A nanobody at a tryptophan site on an EthD family reductase

A tryptophan, with its broad ring and hydrogen-bonding nitrogen, marks this site on an EthD family reductase from the Terrabacteria group. It lies on a strand, near helices bearing both nonpolar and charged side chains. All structures and changes in binding described here are computed, and none is measured.

Target, possibly a single domain: MVKIVAFVRKKDDLTQDAFRAYWQDHHANVVAALPGLRKYVQNPALDMGGRREWPYDGVAELWFDDVDAVRVAFDSEEAARVREDEPNFTKAIDWLLATEFPVMG

Starting nanobody: QVQLVESGGGLVQAGDSLRLSCAASGRTEEILEMGWFRQAPGKERERVASIDSLFGSTDYADSVKGRFTISRDNAKRTLYLQMNTLKPEDTAVYYCAAIDWSGRDYWGQGTQVTVSS

In silico complex, binder last:
Amino acid sequence: MVKIVAFVRKKDDLTQDAFRAYWQDHHANVVAALPGLRKYVQNPALDMGGRREWPYDGVAELWFDDVDAVRVAFDSEEAARVREDEPNFTKAIDWLLATEFPVMG
Amino acid sequence: QVQLVESGGGLVQAGDSLRLSCAASGRTEEILEMGWFRQAPGKERERVASIDSLFGSTDYADSVKGRFTISRDNAKRTLYLQMNTLKPEDTAVYYCAAIDWSGRDYWGQGTQVTVSS
Repeated sequence: MVKIVAFVRKKDDLTQDAFRAYWQDHHANVVAALPGLRKYVQNPALDMGGRREWPYDGVAELWFDDVDAVRVAFDSEEAARVREDEPNFTKAIDWLLATEFPVMG
Repeated sequence: QVQLVESGGGLVQAGDSLRLSCAASGRTEEILEMGWFRQAPGKERERVASIDSLFGSTDYADSVKGRFTISRDNAKRTLYLQMNTLKPEDTAVYYCAAIDWSGRDYWGQGTQVTVSS
């Protein structure tokens, strides 16, 4: 099983609340339609009351069976819709492919 | 089995704009990332801009940020490089490149861009 970890920065003209609402209410459904997607988790950055400025506004985690499943998913019409929707609420997405090594739990 | 063919190079004056195109053919569904590289005489080839197949995330060399824009026409499987506010330092052979999911590189033949002062 492999995971995409996507680091998201919101558009400059959105508030944090607007960014989170769009991500959770609209973009989530677009991503959930990806073929081969086994699990999807959105991790909005916690508000630390101005004590810390985070380098990203959120992190998305997407699980697939293997790298071939990722390739197939991201060549799909559903992935085209994901890419088309991203500019509505993000200005930048960094990412990596990862495996998991559970240390505790 | 990906083939890349560049077009759009030429001779322009400083301050002009130029758009490069790269037509991709073959097993284009296997492409993970596409980009533009350039090589000036006597210099090593350097990355100019790239765009990935996952999120369409772009990256630019510092020397071209704000002046060049990479984009992709999904329907045509064509990669573009819009080059604005060209400088003599941008003179180079520009190459379209791709890397597939197995790490194999593909390169075009290159197109010459010459910017006169």

Numbering is sequential along each chain, not an antibody scheme. Substitutions are always in the nanobody, and each mutant is compared with the template, the best design so far.

The first mutant combines D52W and F55L in CDR2. D52 hydrogen-bonds to and rests against the target's tryptophan, W95, while F55 nestles among target I4, A6, F74, E86, I93 and W95. Predicted binding is far weaker, with no reliable placement of the nanobody. Losing either the polar contact or the aromatic fit could be responsible.

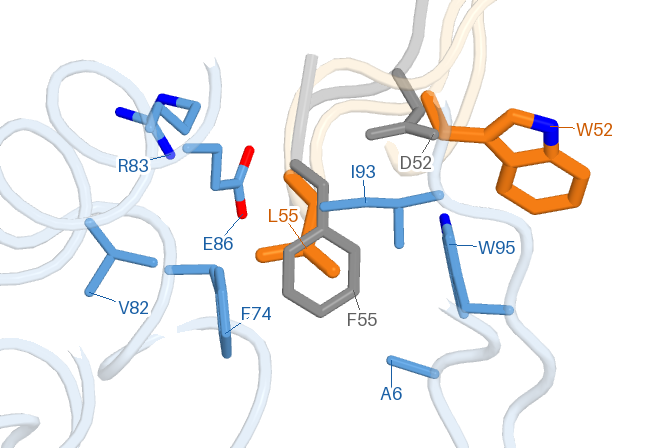
D52W and F55L near target F74, I93 and W95, with old side chains gray, new ones orange and target residues blue. These views use one predicted model apiece and draw its polar contacts as dashes; the description keeps to bonds found in a majority of the models.

S57L replaces a CDR2 serine that hydrogen-bonds to the backbone of target I93. The modelled interface deteriorates sharply, leaving the binding geometry uncertain. Leucine's side chain cannot hydrogen-bond, which suggests that this strand needs a polar partner.

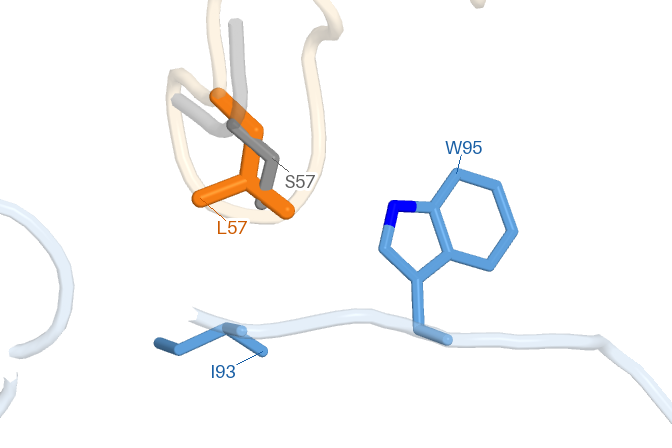
S57L beside target I93 and W95.

D52T with S57I alters the residues bonded to target W95 and I93. This mutant ranks far worse and yields no trustworthy complex. Isoleucine may share leucine's shortcoming, although the loss of aspartate could also matter.

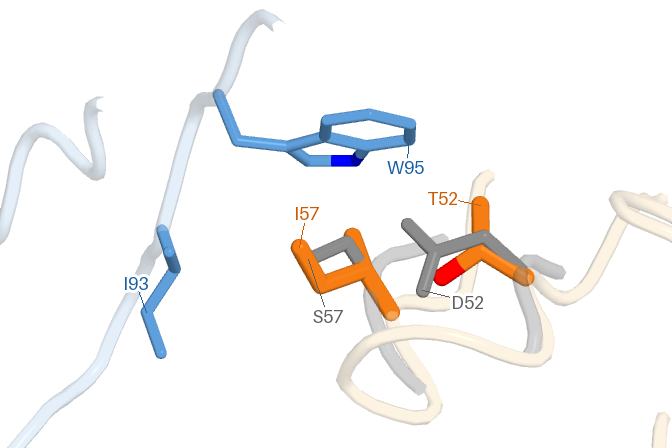
D52T and S57I beside target I93 and W95.

D52W and F55K change two neighbors of target W95, and W101Y changes a CDR3 ring lying against target V67, V70 and R71. The predicted effect is strongly negative, and the arrangement is unresolved. Putting lysine into a largely nonpolar pocket is one plausible cost.

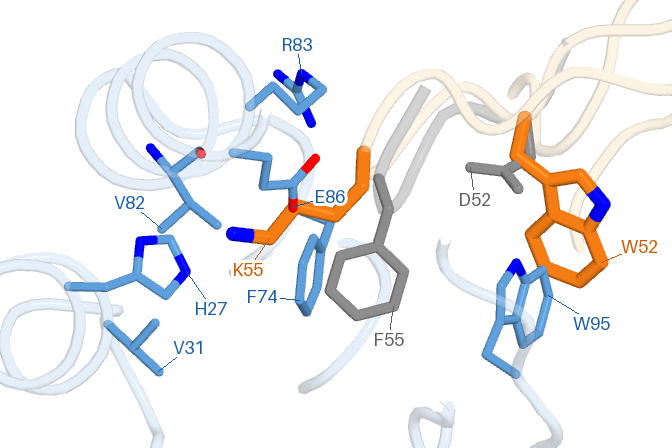
D52W and F55K, overlaid on the template's pose, near target F74, E86 and W95.

E29D shortens a CDR1 residue that grazes target R71 and D75, while G56S replaces a CDR2 glycine that brushes target R83. Predicted binding is stronger, and both substitutions enter the template. D29 forms a salt bridge with R71, whereas S56 remains peripheral. The bridge is the likelier cause, though the two changes are not separated.

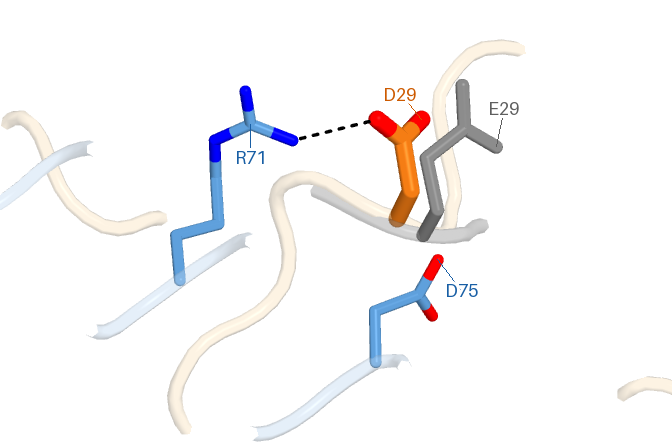
E29D with target R71 and D75.

L32I moves the branch point of a CDR1 side chain resting on target W95. The mutant is expected to be a weaker binder. I32 still meets W95, but nanobody W101 loses a contact with target L97, perhaps because the new shape shifts nearby packing.

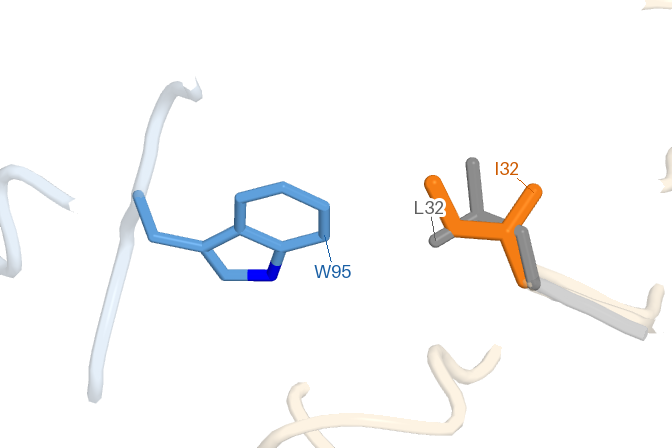
L32I against target W95.

D52E lengthens the partner of target W95, S56D adds charge at the fringe of target R83, and S102G changes a CDR3 residue with no lasting contact. The modelled interface improves, and all three are carried forward. E52 preserves the contacts with W95, G102 stays uninvolved, and D56 lies against R83 in a salt bridge. That pairing probably helps, even as nanobody R27 comes near the like charge of target R71.

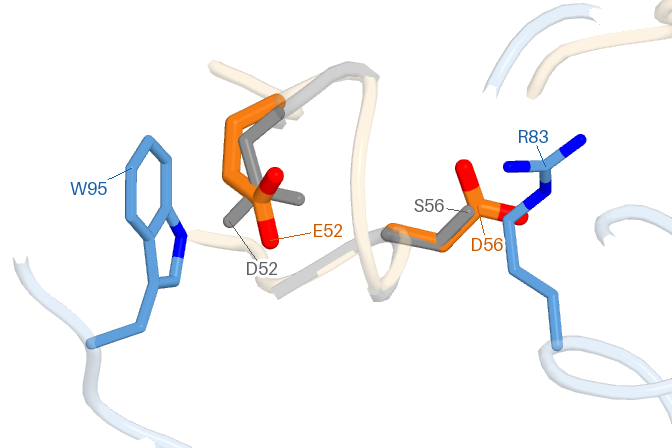
D52E and S56D with target W95 and R83.

S57Q puts a longer polar residue in place of the serine bonded to target I93. Predicted binding is essentially unchanged, so serine stays. Glutamine keeps the backbone bond, leans on I93 and also hydrogen-bonds to target E86. Polarity therefore seems more important here than small size, though the extra contacts bring no evident gain.

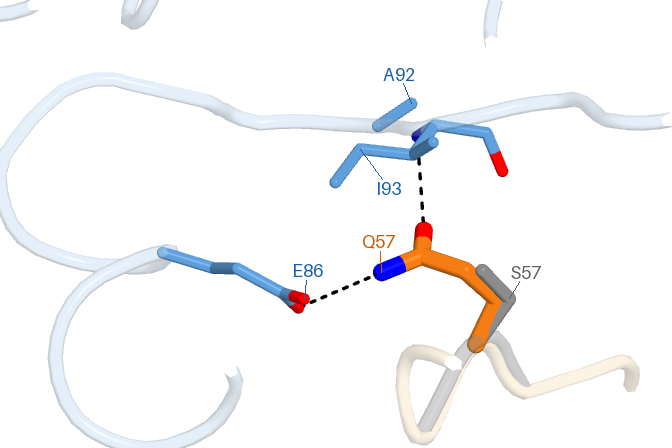
S57Q near target E86, A92 and I93.

D29N neutralizes the partner of target R71, L32I reshapes the contact with target W95, and F55D replaces the ring in the pocket. The mutant ranks far worse, without a dependable binding mode. L32I is already unfavorable alone, and burying aspartate near target E86 may add to the damage.

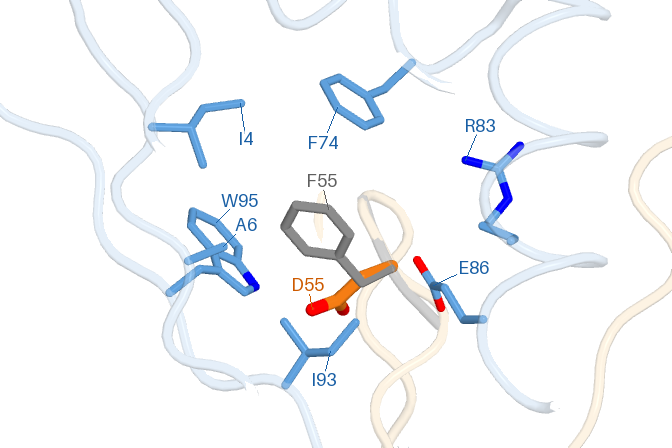
F55D, overlaid on the template's pose, among target I4, F74, E86 and W95.

L54V trims a CDR2 residue that touches target I4, F74 and W95 and bonds through its backbone to target R83. The predicted effect is positive, and valine joins the template. It keeps all these contacts except I4, while nanobody F55 loses touch with F74. The contacts alone do not explain the gain.

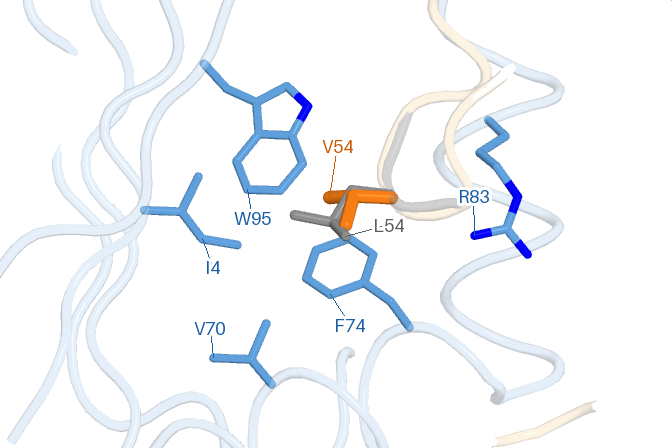
L54V near target I4, F74, R83 and W95.

S53Y and S57Q replace CDR2 serines bonded to target R83 and I93, respectively. The mutant ranks about the same and is not retained. Both bonds persist, Q57 rests against I93, and nanobody F55 regains target F74. Position 53 bonds through its backbone, which may explain its tolerance of a large ring.

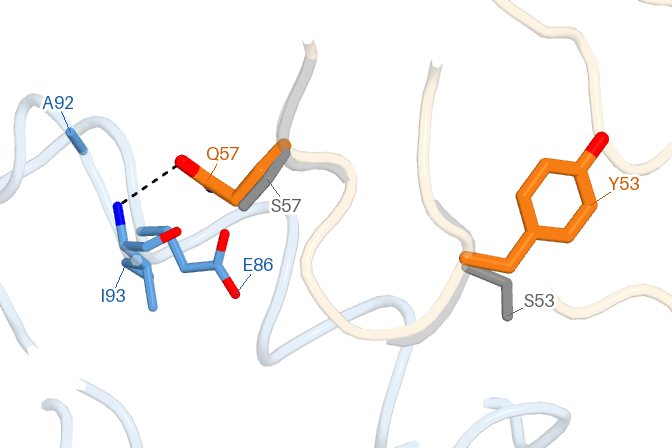
S53Y and S57Q, shown with target E86, A92 and I93.

D29E lengthens the acid paired with target R71, and S57R replaces the serine bonded to target I93. Predicted binding is weaker. E29 only skims R71 and D75, while R57 trades the backbone bond for a salt bridge with target D94. The new bridge apparently cannot make up for the lost interactions.

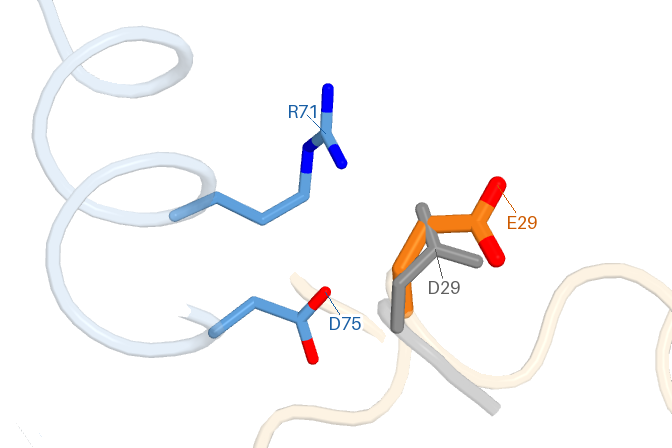
D29E with target R71 and D75.

R27P removes a CDR1 charge near target R71, S53R changes a residue whose backbone bonds to target R83, and D56L replaces the acid paired with R83. The modelled interface deteriorates greatly. P27 makes no lasting contact, R53 keeps its backbone bond and pairs with target D75, and L56 merely touches R83. Nanobody D29 also loses its bridge to R71. Losing both arginine bridges probably outweighs the new pair and the relief of repulsion.

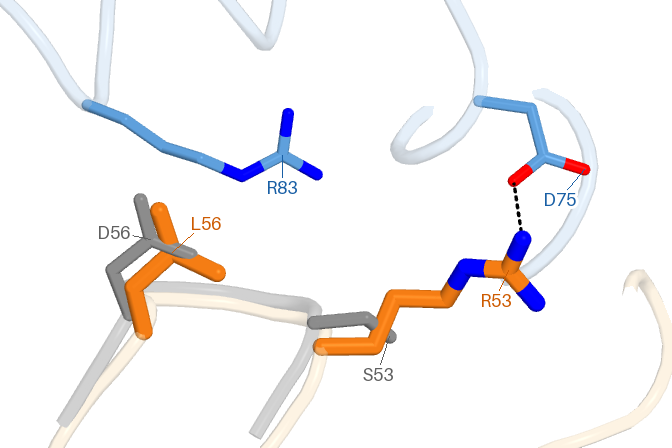
S53R and D56L with target D75 and R83.

S53M changes the same backbone-bonded position, and F55S removes the ring from its pocket beside target W95. The mutant is expected to be a much weaker binder, and its placement is uncertain. Since position 53 can accommodate tyrosine, the emptied pocket is the likelier cause.

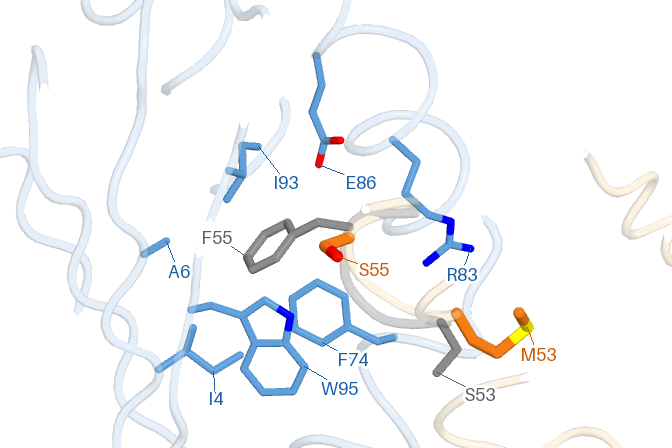
S53M and F55S, overlaid on the template's pose, near target R83, I93 and W95.

R27E reverses the charge near target R71, E52Y replaces the acid bonded to target W95, and W101I shrinks the residue covering target V67, V70 and R71. The predicted effect is strongly negative, with no credible complex. Any electrostatic benefit may be overwhelmed by changes at the two established contacts.

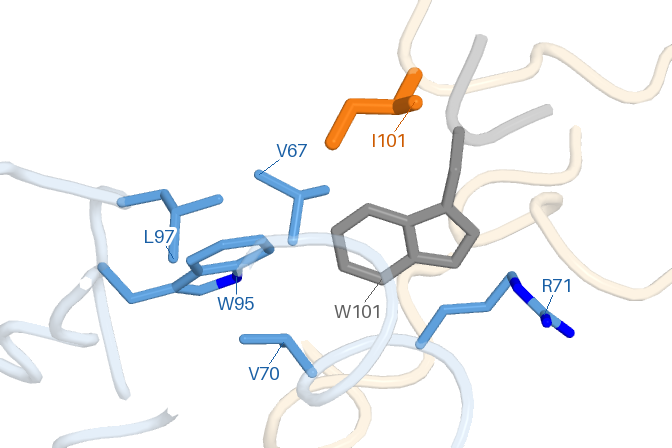
W101I, overlaid on the template's pose, near target V67, V70 and R71.

D29H, E52L and D56E alter the acids that engage target R71, W95 and R83, respectively. Predicted binding is much weaker, and no orientation is well supported. The first two substitutions remove carboxylates and the third moves one, so several polar interactions may fail together.

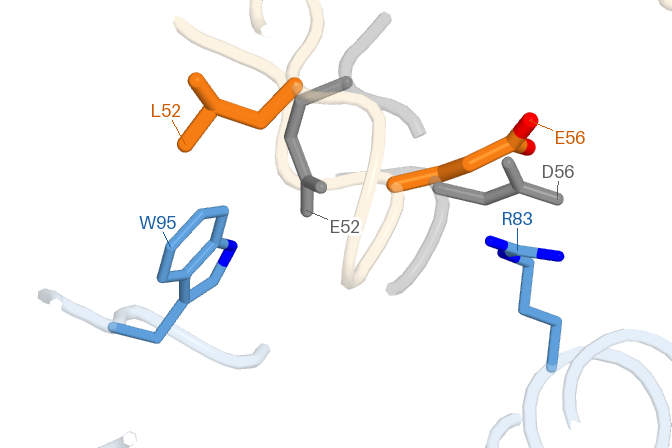
E52L and D56E with target W95 and R83.

E30M replaces a CDR1 residue at the edge of target R71, L32R changes a neighbor of target W95, and S53Q alters a backbone partner of target R83. The predicted effect is neutral, and the template stands. M30 settles against R71, and Q53 keeps its bond while adding one to the backbone of target F74. R32 leaves W95, and nanobody V54 loses its bond to R83. Gains and losses may cancel.

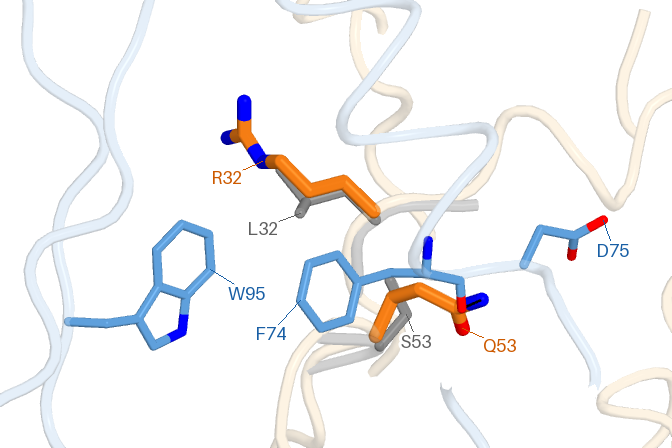
L32R and S53Q near target F74, D75 and W95.

D29H removes the acid paired with target R71, S53F enlarges a backbone partner of target R83, and F55H puts a smaller, polar ring in the pocket. The mutant ranks far worse and cannot be positioned reliably. A lost salt bridge and poorer nonpolar packing are both plausible reasons.

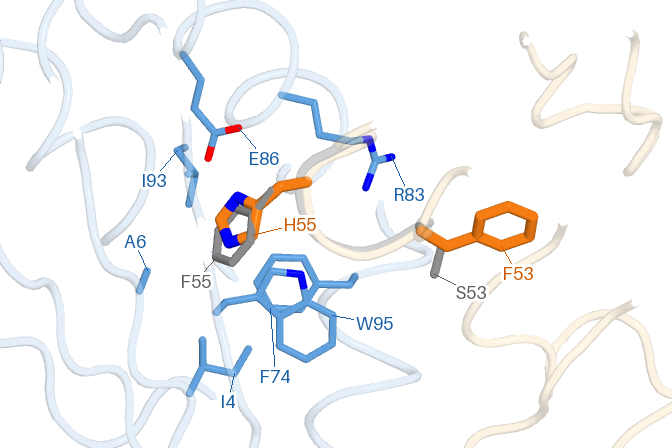
S53F and F55H, overlaid on the template's pose, near target R83, I93 and W95.

The best design carries E29D, D52E, L54V, G56D and S102G. Its predicted binding is far stronger than that of the starting nanobody, although confidence in the modelled interface is only moderate.

Final nanobody: QVQLVESGGGLVQAGDSLRLSCAASGRTDEILEMGWFRQAPGKERERVASIESVFDSTDYADSVKGRFTISRDNAKRTLYLQMNTLKPEDTAVYYCAAIDWGGRDYWGQGTQVTVSS

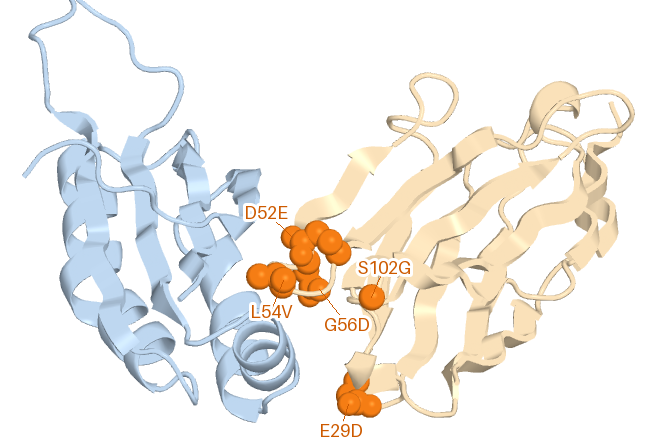
The final complex, with the target pale blue, the nanobody pale orange and side chains that differ from the start as orange spheres.

The predictions favor a nonpolar core around target W95, with phenylalanine at nanobody position 55, valine over leucine at 54, and leucine over isoleucine at 32. Nanobody W101 covers the neighboring helix. Around this core they favor an acid at 52 to hydrogen-bond with W95, aspartates at 29 and 56 to pair with target R71 and R83, and serine or glutamine at 57 for the backbone of target I93. Position 53 is more permissive.

They argue against a nonpolar side chain at 57 and against giving up the arginine bridges for new pairs elsewhere. Every mutant that replaces F55, W101 or the acidic character of position 52 also ranks far worse. Those changes always come with others, so the case for preserving each remains an inference.